Shaping an antibody Fv against a staphylococcal holin

A single tryptophan, the only one in the target sequence, sits on a largely helical site among serines, hydrophobic side chains and a few charges. The target is a holin from Staphylococcus chromogenes. All structures and binding effects described here are computed, so experiments might show something different.

Target sequence: MAKKDNSTLSAVSFVLSSATVAIDSYNESQFNNKNKQLNYLSLGIGVSDMLLDFYLTFGAKSGIAKAWSLLSLGRQLKASLERYKTIKAS

Starting Fv: VH: QVQLVESGPGRVKPSQTLSLTCTVSGDSIFVGVFLWNWIRQPAGKELEWIGRINRSEFALYNPSLKSRVTISVDRSKNEFSLTLNSVTAADTAVYFCGREDVVENEVYWGQGTLVTVSS VL: AIQMTQSPSTLSASVGDRVTITCRASQDVDDDLAWYQQKPGKAPKLLIYDASNLASGVPTRFSGSGSGTEFTLTISSLQPDDFASYYCQQDYDYVTFGRGTKVEIK

Predicted structure:
């Protein structure tokens, strides 16, 4: 994987993760975490960043470690879906 | 500047659970692309990797320890932790927590904490 | 699991000597091989990443070479600060360390 691509993607991930922290902090302080639109936005950015973070940290694994990393990715995607359902029901 | 400090009991009885916490200050563990690692070293022996976790809670564990180990993150305290079940004397070691920057190829370790498993 | 065989286990040398430490992996680990230095009572310090790249702040007398299954760490002119234990570490499939090489004063 090219170093320039990883450096740019890392900067993107830094921005996305900073944004989710800021959105969640604002939702907590102003709306007691009840602003549905902010929860959707945080989830959308969070899933995109989760995939990018996985790619940069675990995506290059091989062998048995790769299989376990892919299973873990599946579990985290399922958790994100459950988060979506929780926001929708609120 | 990031700082990592291990904390936990110095002594754990056999068959009990060892719990360690790594407190991270200077930066949020939920921002940026990092792997948060635990390693250990018994006195006079080689280093052993225990596992790692990223801020999205993806974790990977040493297969020899996987049945007994859990690594987790705590957003409210900016910490990550190690839980090792059913300890024996073989788990006596100095435990280190560390931050790995896989993009910049930097690794920072805490000072380490000795855990002794004895009756 | 990938086993890392490190040799020698102990090495006696004098200041100014050229020191070479070898590490062999039980299977191909590409260039996902790091070298660490560790002094007693201290955490390990990264010297070399991806087989041959010098980590930030590490003196240029340290160098690494190899790929696949055979790797070497070289200290071109041993200094007093270099008497320590050295470990190779693969990160290709899980993480395993070599058993270490202790570099002692002769």
């Amino acid at each position: 994987m090219a170093k320039k691509d990883n450096s740019t993607l890392s900067a993107v991930s830094f921005v996305l993760s900073s944004a989710t922290v800021a959105i969640d902090s604002y939702n907590e302080s102003q709306f007691n975490n009840k602003n549905k639109q902010l929860n959707y936005l945080s989830l959308g950015i969070g899933v995109s960043d989760m995939l990018l973070d996985f790619y940069l940290t675990f995506g290059a694994k091989s062998g048995i470690a790769k299989a376990w990393s892919l299973l873990s990715l599946g579990r985290q995607l399922k958790a994100s879906l459950e988060r979506y359902k929780t926001i929708k029901a609120s | 500047q990031v700082q990592l400090v291990e904390s936990g009991p110095g002594r754990v009885k056999p068959s009990q659970t060892l719990s360690l916490t790594c407190t991270v200050s200077g930066d949020s563990i939920f921002v940026g692309v990092f792997l948060w690692n635990w390693i250990r070293q018994p006195a006079g022996k080689e280093l052993e990797w225990i596992g790692r976790i990223n801020r999205s809670e993806f974790a990977l564990y040493n297969p020899s320890l996987k049945s007994r180990v859990t690594i987790s993150v705590d957003r409210s305290k900016n910490e990550f932790s190690l839980t090792l079940n059913s300890v024996t004397a073989a788990d006596t070691a100095v435990y280190f927590c560390g931050r790995e920057d896989v993009v910049e190829n930097e690794v920072y370790w805490g000072q380490g904490t000795l855990v002794t498993v004895s009756s | 699991a990938i086993q890392m065989t490190q040799s020698p286990s102990t090495l006696s040398a004098s200041v100014g000597d050229r020191v070479t430490i070898t590490c062999r992996a039980s299977q191909d680990v590409d260039d996902d091989l790091a070298w660490y230095q560790q002094k007693p009572g201290k955490a390990p310090k990264l010297l070399i990443y991806d087989a041959s790249n010098l980590a930030s702040g590490v003196p240029t007398r340290f160098s690494g070479s190899g790929s696949g299954t055979e790797f070497t760490l070289t200290i071109s002119s041993l200094q007093p600060d270099d008497f320590a234990s050295y470990y190779c570490q693969q990160d290709y499939d899980y993480v395993t360390f070599g058993r270490g090489t202790k570099v002692e004063i002769k």

Binder residues are marked VH or VL and numbered sequentially along each chain. Each trial mutates the template, the best design so far, and is compared with it.

Trial 1 combines VH G32A and N54R, and the variant is predicted to lose much of its affinity. The backbone hydrogen bond from VH G32 to target S17 gives way to alanine packing against target D53. VH R54 touches target T57 but lacks the asparagine's hydrogen bonds to target D53 and T57, and the binder shifts. Either larger side chain could be disrupting a close polar fit.

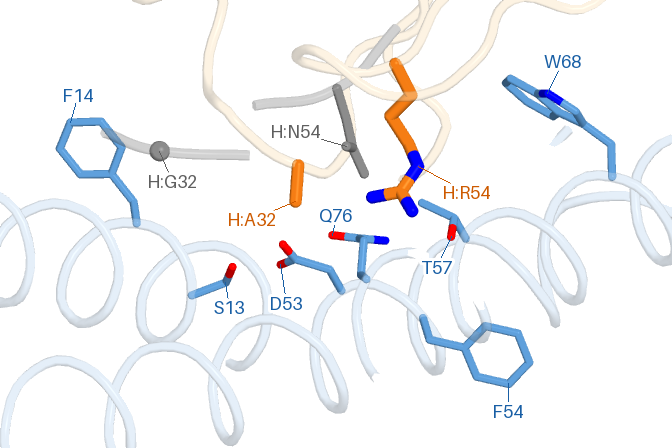
VH G32A and N54R near target S13, F14, D53 and T57, with old side chains in gray, new ones in orange and target residues in blue. Only one of the repeated predictions is pictured each time, with dashes for its possible hydrogen bonds; a bond that most other predictions lack is treated as absent in the text.

In trial 2, with VH E57G, the modelled interaction is preserved. Both residues only graze target Q76, so the glutamate appears to contribute little, although VH S56 does lose its hydrogen bond to target D53. The template stays as it is.

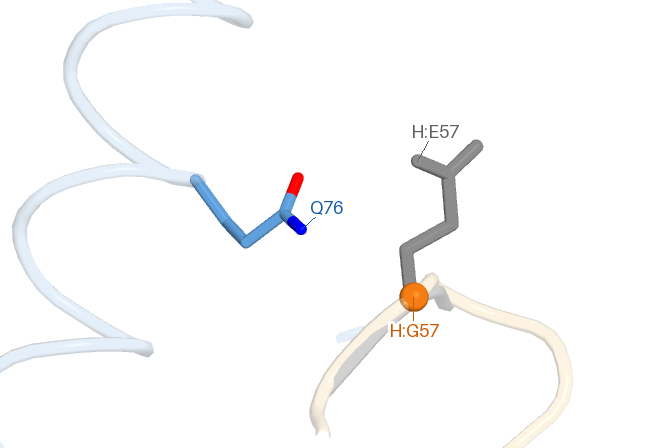
VH E57G beside target Q76.

For VH F30V, trial 3, the computed binding is essentially unaltered. Phenylalanine and valine alike lie at the fringe of target S17 and V21, which suggests that the ring has little to do there. The mutation is not kept.

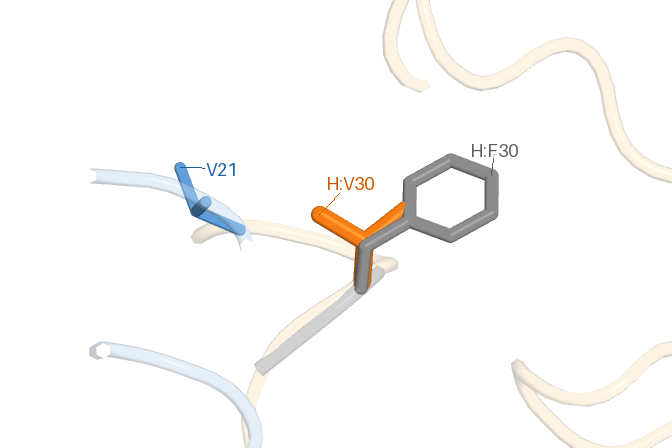
VH F30V beside target V21.

In trial 4, VH F30G, R55K and E104K together boost predicted binding. Like the arginine, VH K55 hydrogen-bonds to target S13 and forms a salt bridge with target D49, and it adds a bridge to target D53. VH G30 remains peripheral, VH K104 gives up a faint contact with target S7, and VH S56 loses a backbone hydrogen bond to target Q76. Better charge pairing may help, but the credit cannot be divided. All three mutations enter the template.

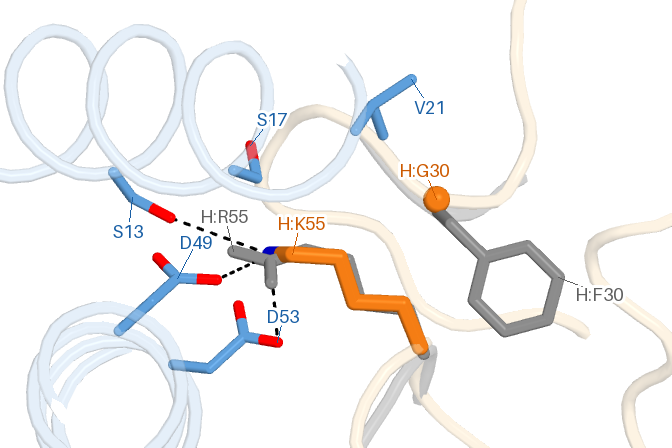
VH R55K and F30G with target S13, S17, V21, D49 and D53.

Trial 5 is VH K55L, and the predicted outcome is a large loss of affinity. Leucine can neither pair with target D49 and D53 nor hydrogen-bond to target S13, and it makes only glancing contact. This single change suggests that the two aspartates need a positive partner. The template keeps its lysine.

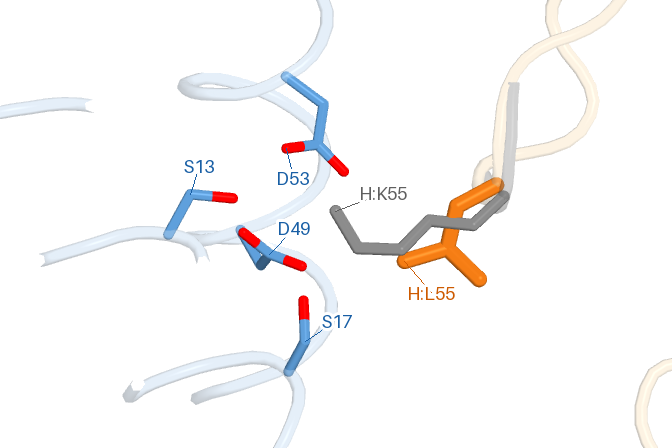
VH K55L with target S13, S17, D49 and D53.

For VH G32P in trial 6, the computed verdict is strongly unfavorable. The glycine's backbone bonds to target S17, whereas the proline variant cannot be placed reliably on the target, so its contacts are unknown. Proline lacks an amide hydrogen and restricts backbone angles, either of which could upset this loop. The glycine stays.

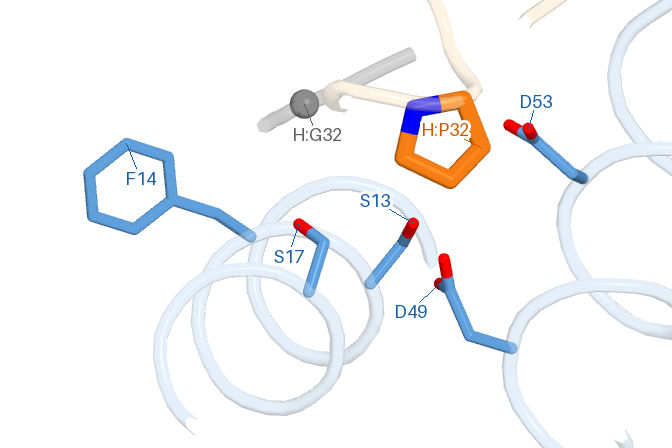
VH G32P, with the variant laid onto the template's pose, near target S13, F14, S17 and D53.

The variant in trial 7, VH L35F with N54S, is predicted to keep its affinity. VH F35 retains the leucine's contact with target T57 but loses target F58. At VH 54, the asparagine's packing against target F58 in this template is exchanged for a serine hydrogen bond to target D53. Gains and losses may cancel, and the template is unchanged.

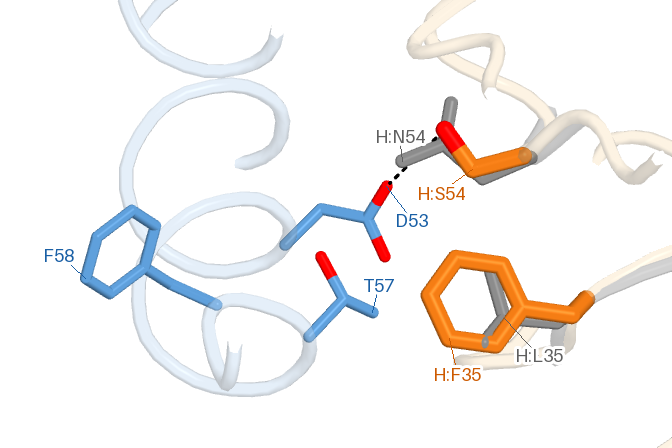
VH L35F and N54S with target D53, T57 and F58.

In trial 8, with VH L35F alone, the modelled interaction is strengthened. Where leucine touches target T57 and F58, the ring lies against target T57, K61 and the tryptophan, W68. A broad aromatic face plausibly suits both the indole and the lysine's hydrocarbon stem. The binder resettles, bringing VH R52 from target F58 to W68 and VH V31 onto target S18. VH F35 joins the template, and comparison with trial 7 implies that VH N54S cancels its benefit.

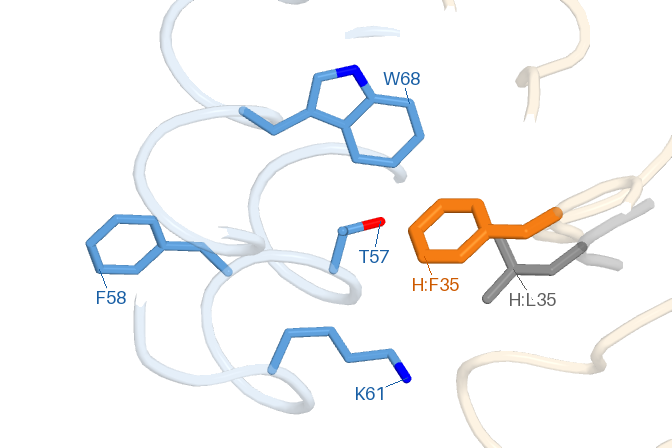
VH L35F with target T57, F58, K61 and W68.

Trial 9 pairs VH K55R with VL D30G, and the computed binding is tighter. The arginine keeps the salt bridges to target D49 and D53, while adding packing against the latter and a hydrogen bond to target S17. VL G30 loses only a marginal contact with target S62. Both mutations are carried forward. Since lysine and arginine have each arrived in an improved design alongside other changes, neither is shown to be the better cation.

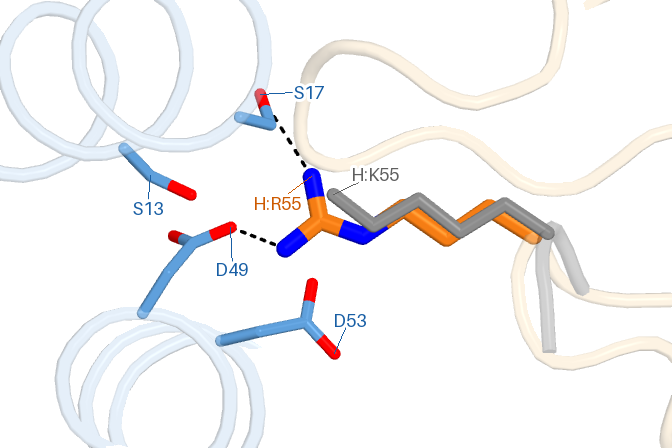
VH K55R with target S13, S17, D49 and D53.

In trial 10, VH F35Q and VL D91Y sharply reduce predicted binding. The glutamine hydrogen-bonds to target T57 but does not replace the ring's packing against target K61 and W68. The tyrosine trades a salt bridge with target K61 for a backbone hydrogen bond, and the binder moves. Lost packing and lost charge pairing are both plausible causes, and neither mutation is kept.

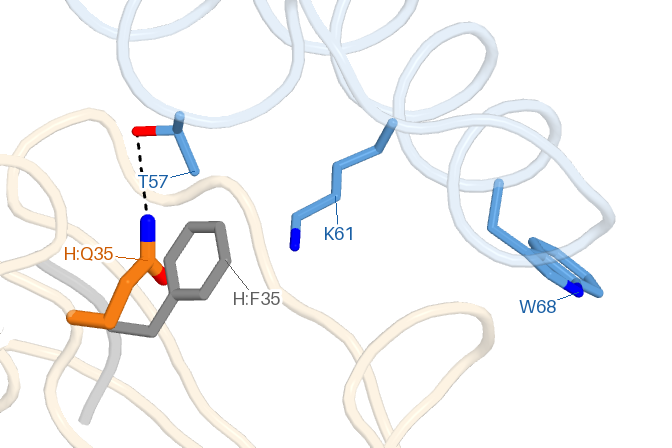
VH F35Q with target T57, K61 and W68.

Trial 11 introduces VH F58M and V103S, and the prediction is a large loss of affinity. VH F58 rests against target W68, L71, S72 and R75, while the methionine lies among target M50, F54, F58, S72 and L73. VH V103 covers target N6, S10 and L56, where the smaller, polar serine finds no lasting contact. New salt bridges from VL D32 and D50 to target K3 evidently do not compensate. The template stands.

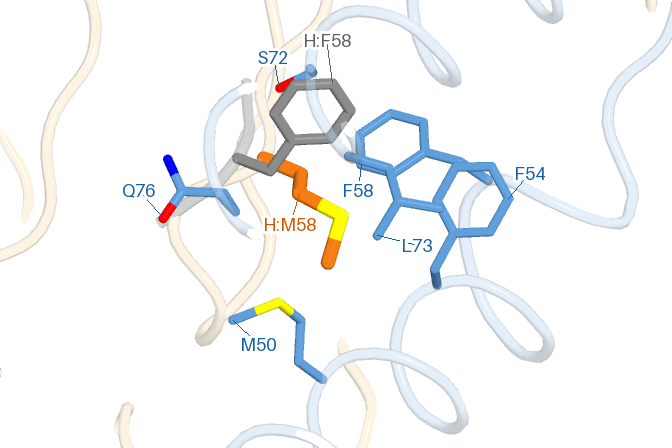
VH F58M, with the old binder laid onto the new pose, among target M50, F54, F58, S72 and L73.

For VH G30T with L60F in trial 12, the modelled verdict is strongly unfavorable. The threonine remains at the edge of the site. VH L60 fits against target I64 and W68, but phenylalanine meets target A65 instead, and in the shifted complex VH F35 loses target K61. The ring may be too bulky here, although its effect is not isolated. Both mutations are dropped.

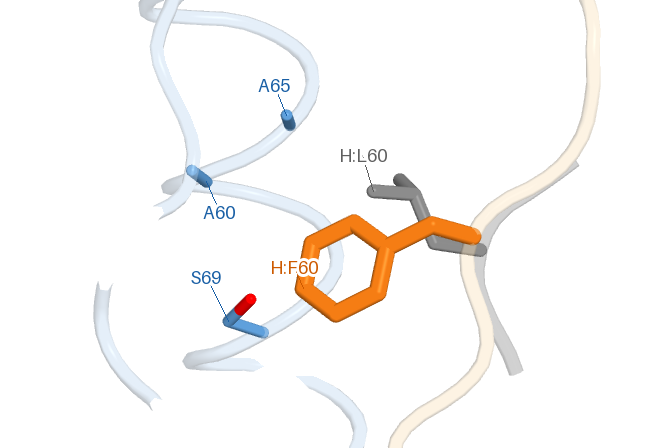
VH L60F, with the old binder laid onto the new pose, near target A60, A65 and S69.

The variant in trial 13 carries VH V33N, F35L and E57G and is expected to lose much of its affinity. VH N33 keeps the valine's contact with target L56 and adds hydrogen bonds to target S10, S13 and D53, while VH G57 gains a backbone bond to target Q76. However, the binder shifts, and VH L35 leaves target K61 and W68 for target F58. Undoing trial 8 probably contributes, and new hydrogen bonds need not repay the cost of removing polar groups from water. The template is retained.

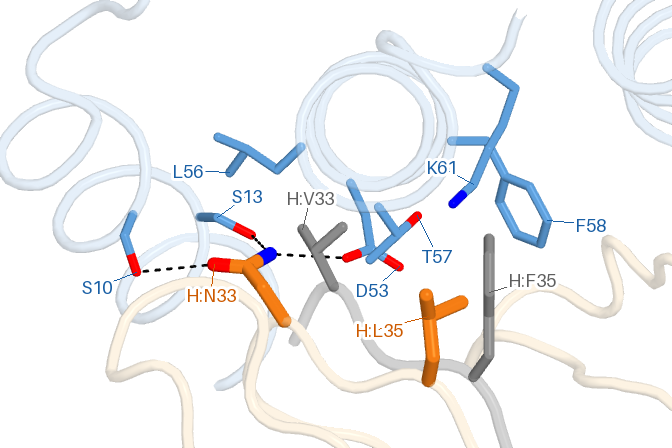
VH V33N and F35L with target S10, S13, D53, L56, T57, F58 and K61.

In trial 14, with VH V33Y and R55L, the predicted interaction is greatly weakened. The tyrosine still touches target L56, reaches target S10 and S13, and hydrogen-bonds to the backbone of target S10. The leucine, though, abandons target S17, D49 and D53. Trial 5 makes the missing charge a likely cause, leaving the tyrosine's own effect unknown. Neither is adopted.

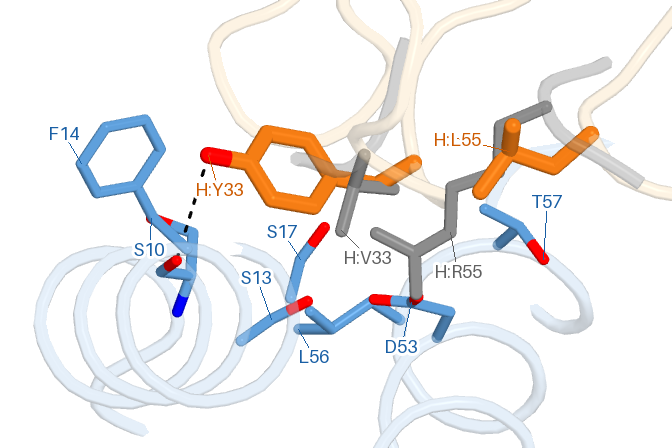
VH V33Y and R55L with target S10, S13, S17, D53 and L56.

For VH V103H, trial 15, the computed binding is weaker. Histidine keeps the valine's contacts with target N6, S10 and L56 and even bonds to the backbone of the last, so its own contacts do not explain the result. It may displace its neighbors, since VH V33 loses target L56 and VH V102 loses target T57. The valine stays.

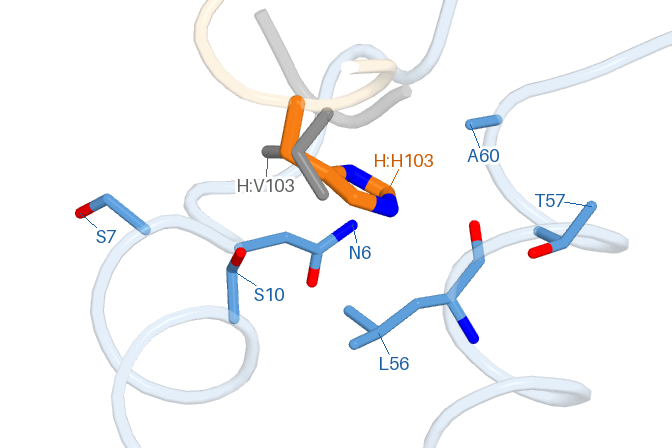
VH V103H with target N6, S10, L56 and T57.

In trial 16, VH S56T does not appreciably alter predicted binding. Threonine still lies against target Q76 but lacks the serine's hydrogen bond to it and the backbone bond to target R75. These bonds seem to add little net stability. The template keeps the serine.

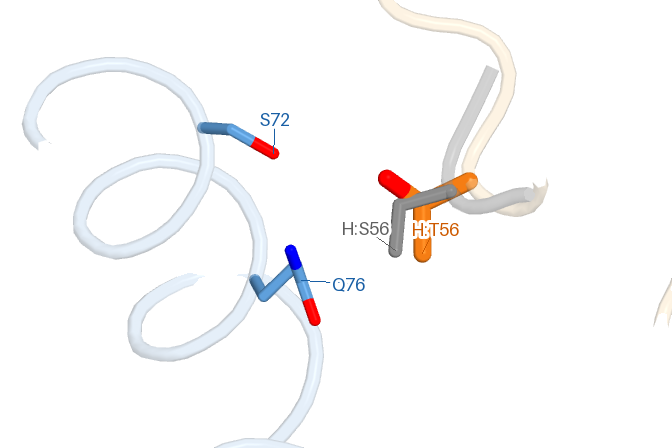
VH S56T with target S72 and Q76.

Trial 17 is VL Y92F, and the predicted outcome is about the same affinity. Either ring rests against target S62 and G63, and the main-chain hydrogen bond with target I64 persists. The hydroxyl thus appears dispensable, and the template is left unchanged.

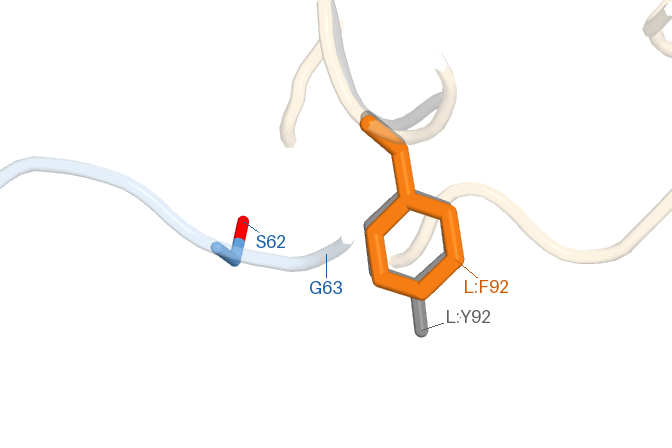
VL Y92F with target S62 and G63.

The best design is the template from trial 9, which is predicted to bind far better than the starting Fv and has a confidently modelled interface. It carries VH F30G, L35F and E104K and VL D30G, with VH 55 back at its original arginine.

Final Fv: VH: QVQLVESGPGRVKPSQTLSLTCTVSGDSIGVGVFFWNWIRQPAGKELEWIGRINRSEFALYNPSLKSRVTISVDRSKNEFSLTLNSVTAADTAVYFCGREDVVKNEVYWGQGTLVTVSS VL: AIQMTQSPSTLSASVGDRVTITCRASQDVGDDLAWYQQKPGKAPKLLIYDASNLASGVPTRFSGSGSGTEFTLTISSLQPDDFASYYCQQDYDYVTFGRGTKVEIK

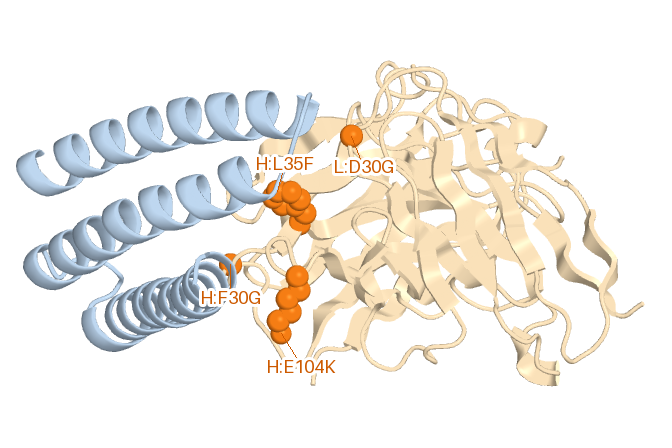
The whole final complex, with the target in pale blue, the binder in pale orange and side chains that differ from the start as orange spheres.

Against this target, the predictions favor hydrophobic packing around W68 together with matched charges nearby. The clearest gain comes from phenylalanine at VH 35, spanning target T57, K61 and W68, with VH F58 and L60 also lining the tryptophan. VH 55 needs a long cation, lysine or arginine, facing target D49 and D53. The acidic VL D91 and VH E100 pair with target K61, although neither is tested alone. Glycine at VH 32 suits the backbone approach to target S17, asparagine is preferred at VH 54 alongside VH F35, and a compact valine at VH 103 suits target N6, S10 and L56.

The predictions disfavor leucine at VH 55, proline at VH 32 and histidine at VH 103, as well as combinations that give up packing on target W68, even when they add hydrogen bonds. VH 30, 56 and 57 and VL 92 tolerate the single substitutions tried, so they appear to offer the most room for variation.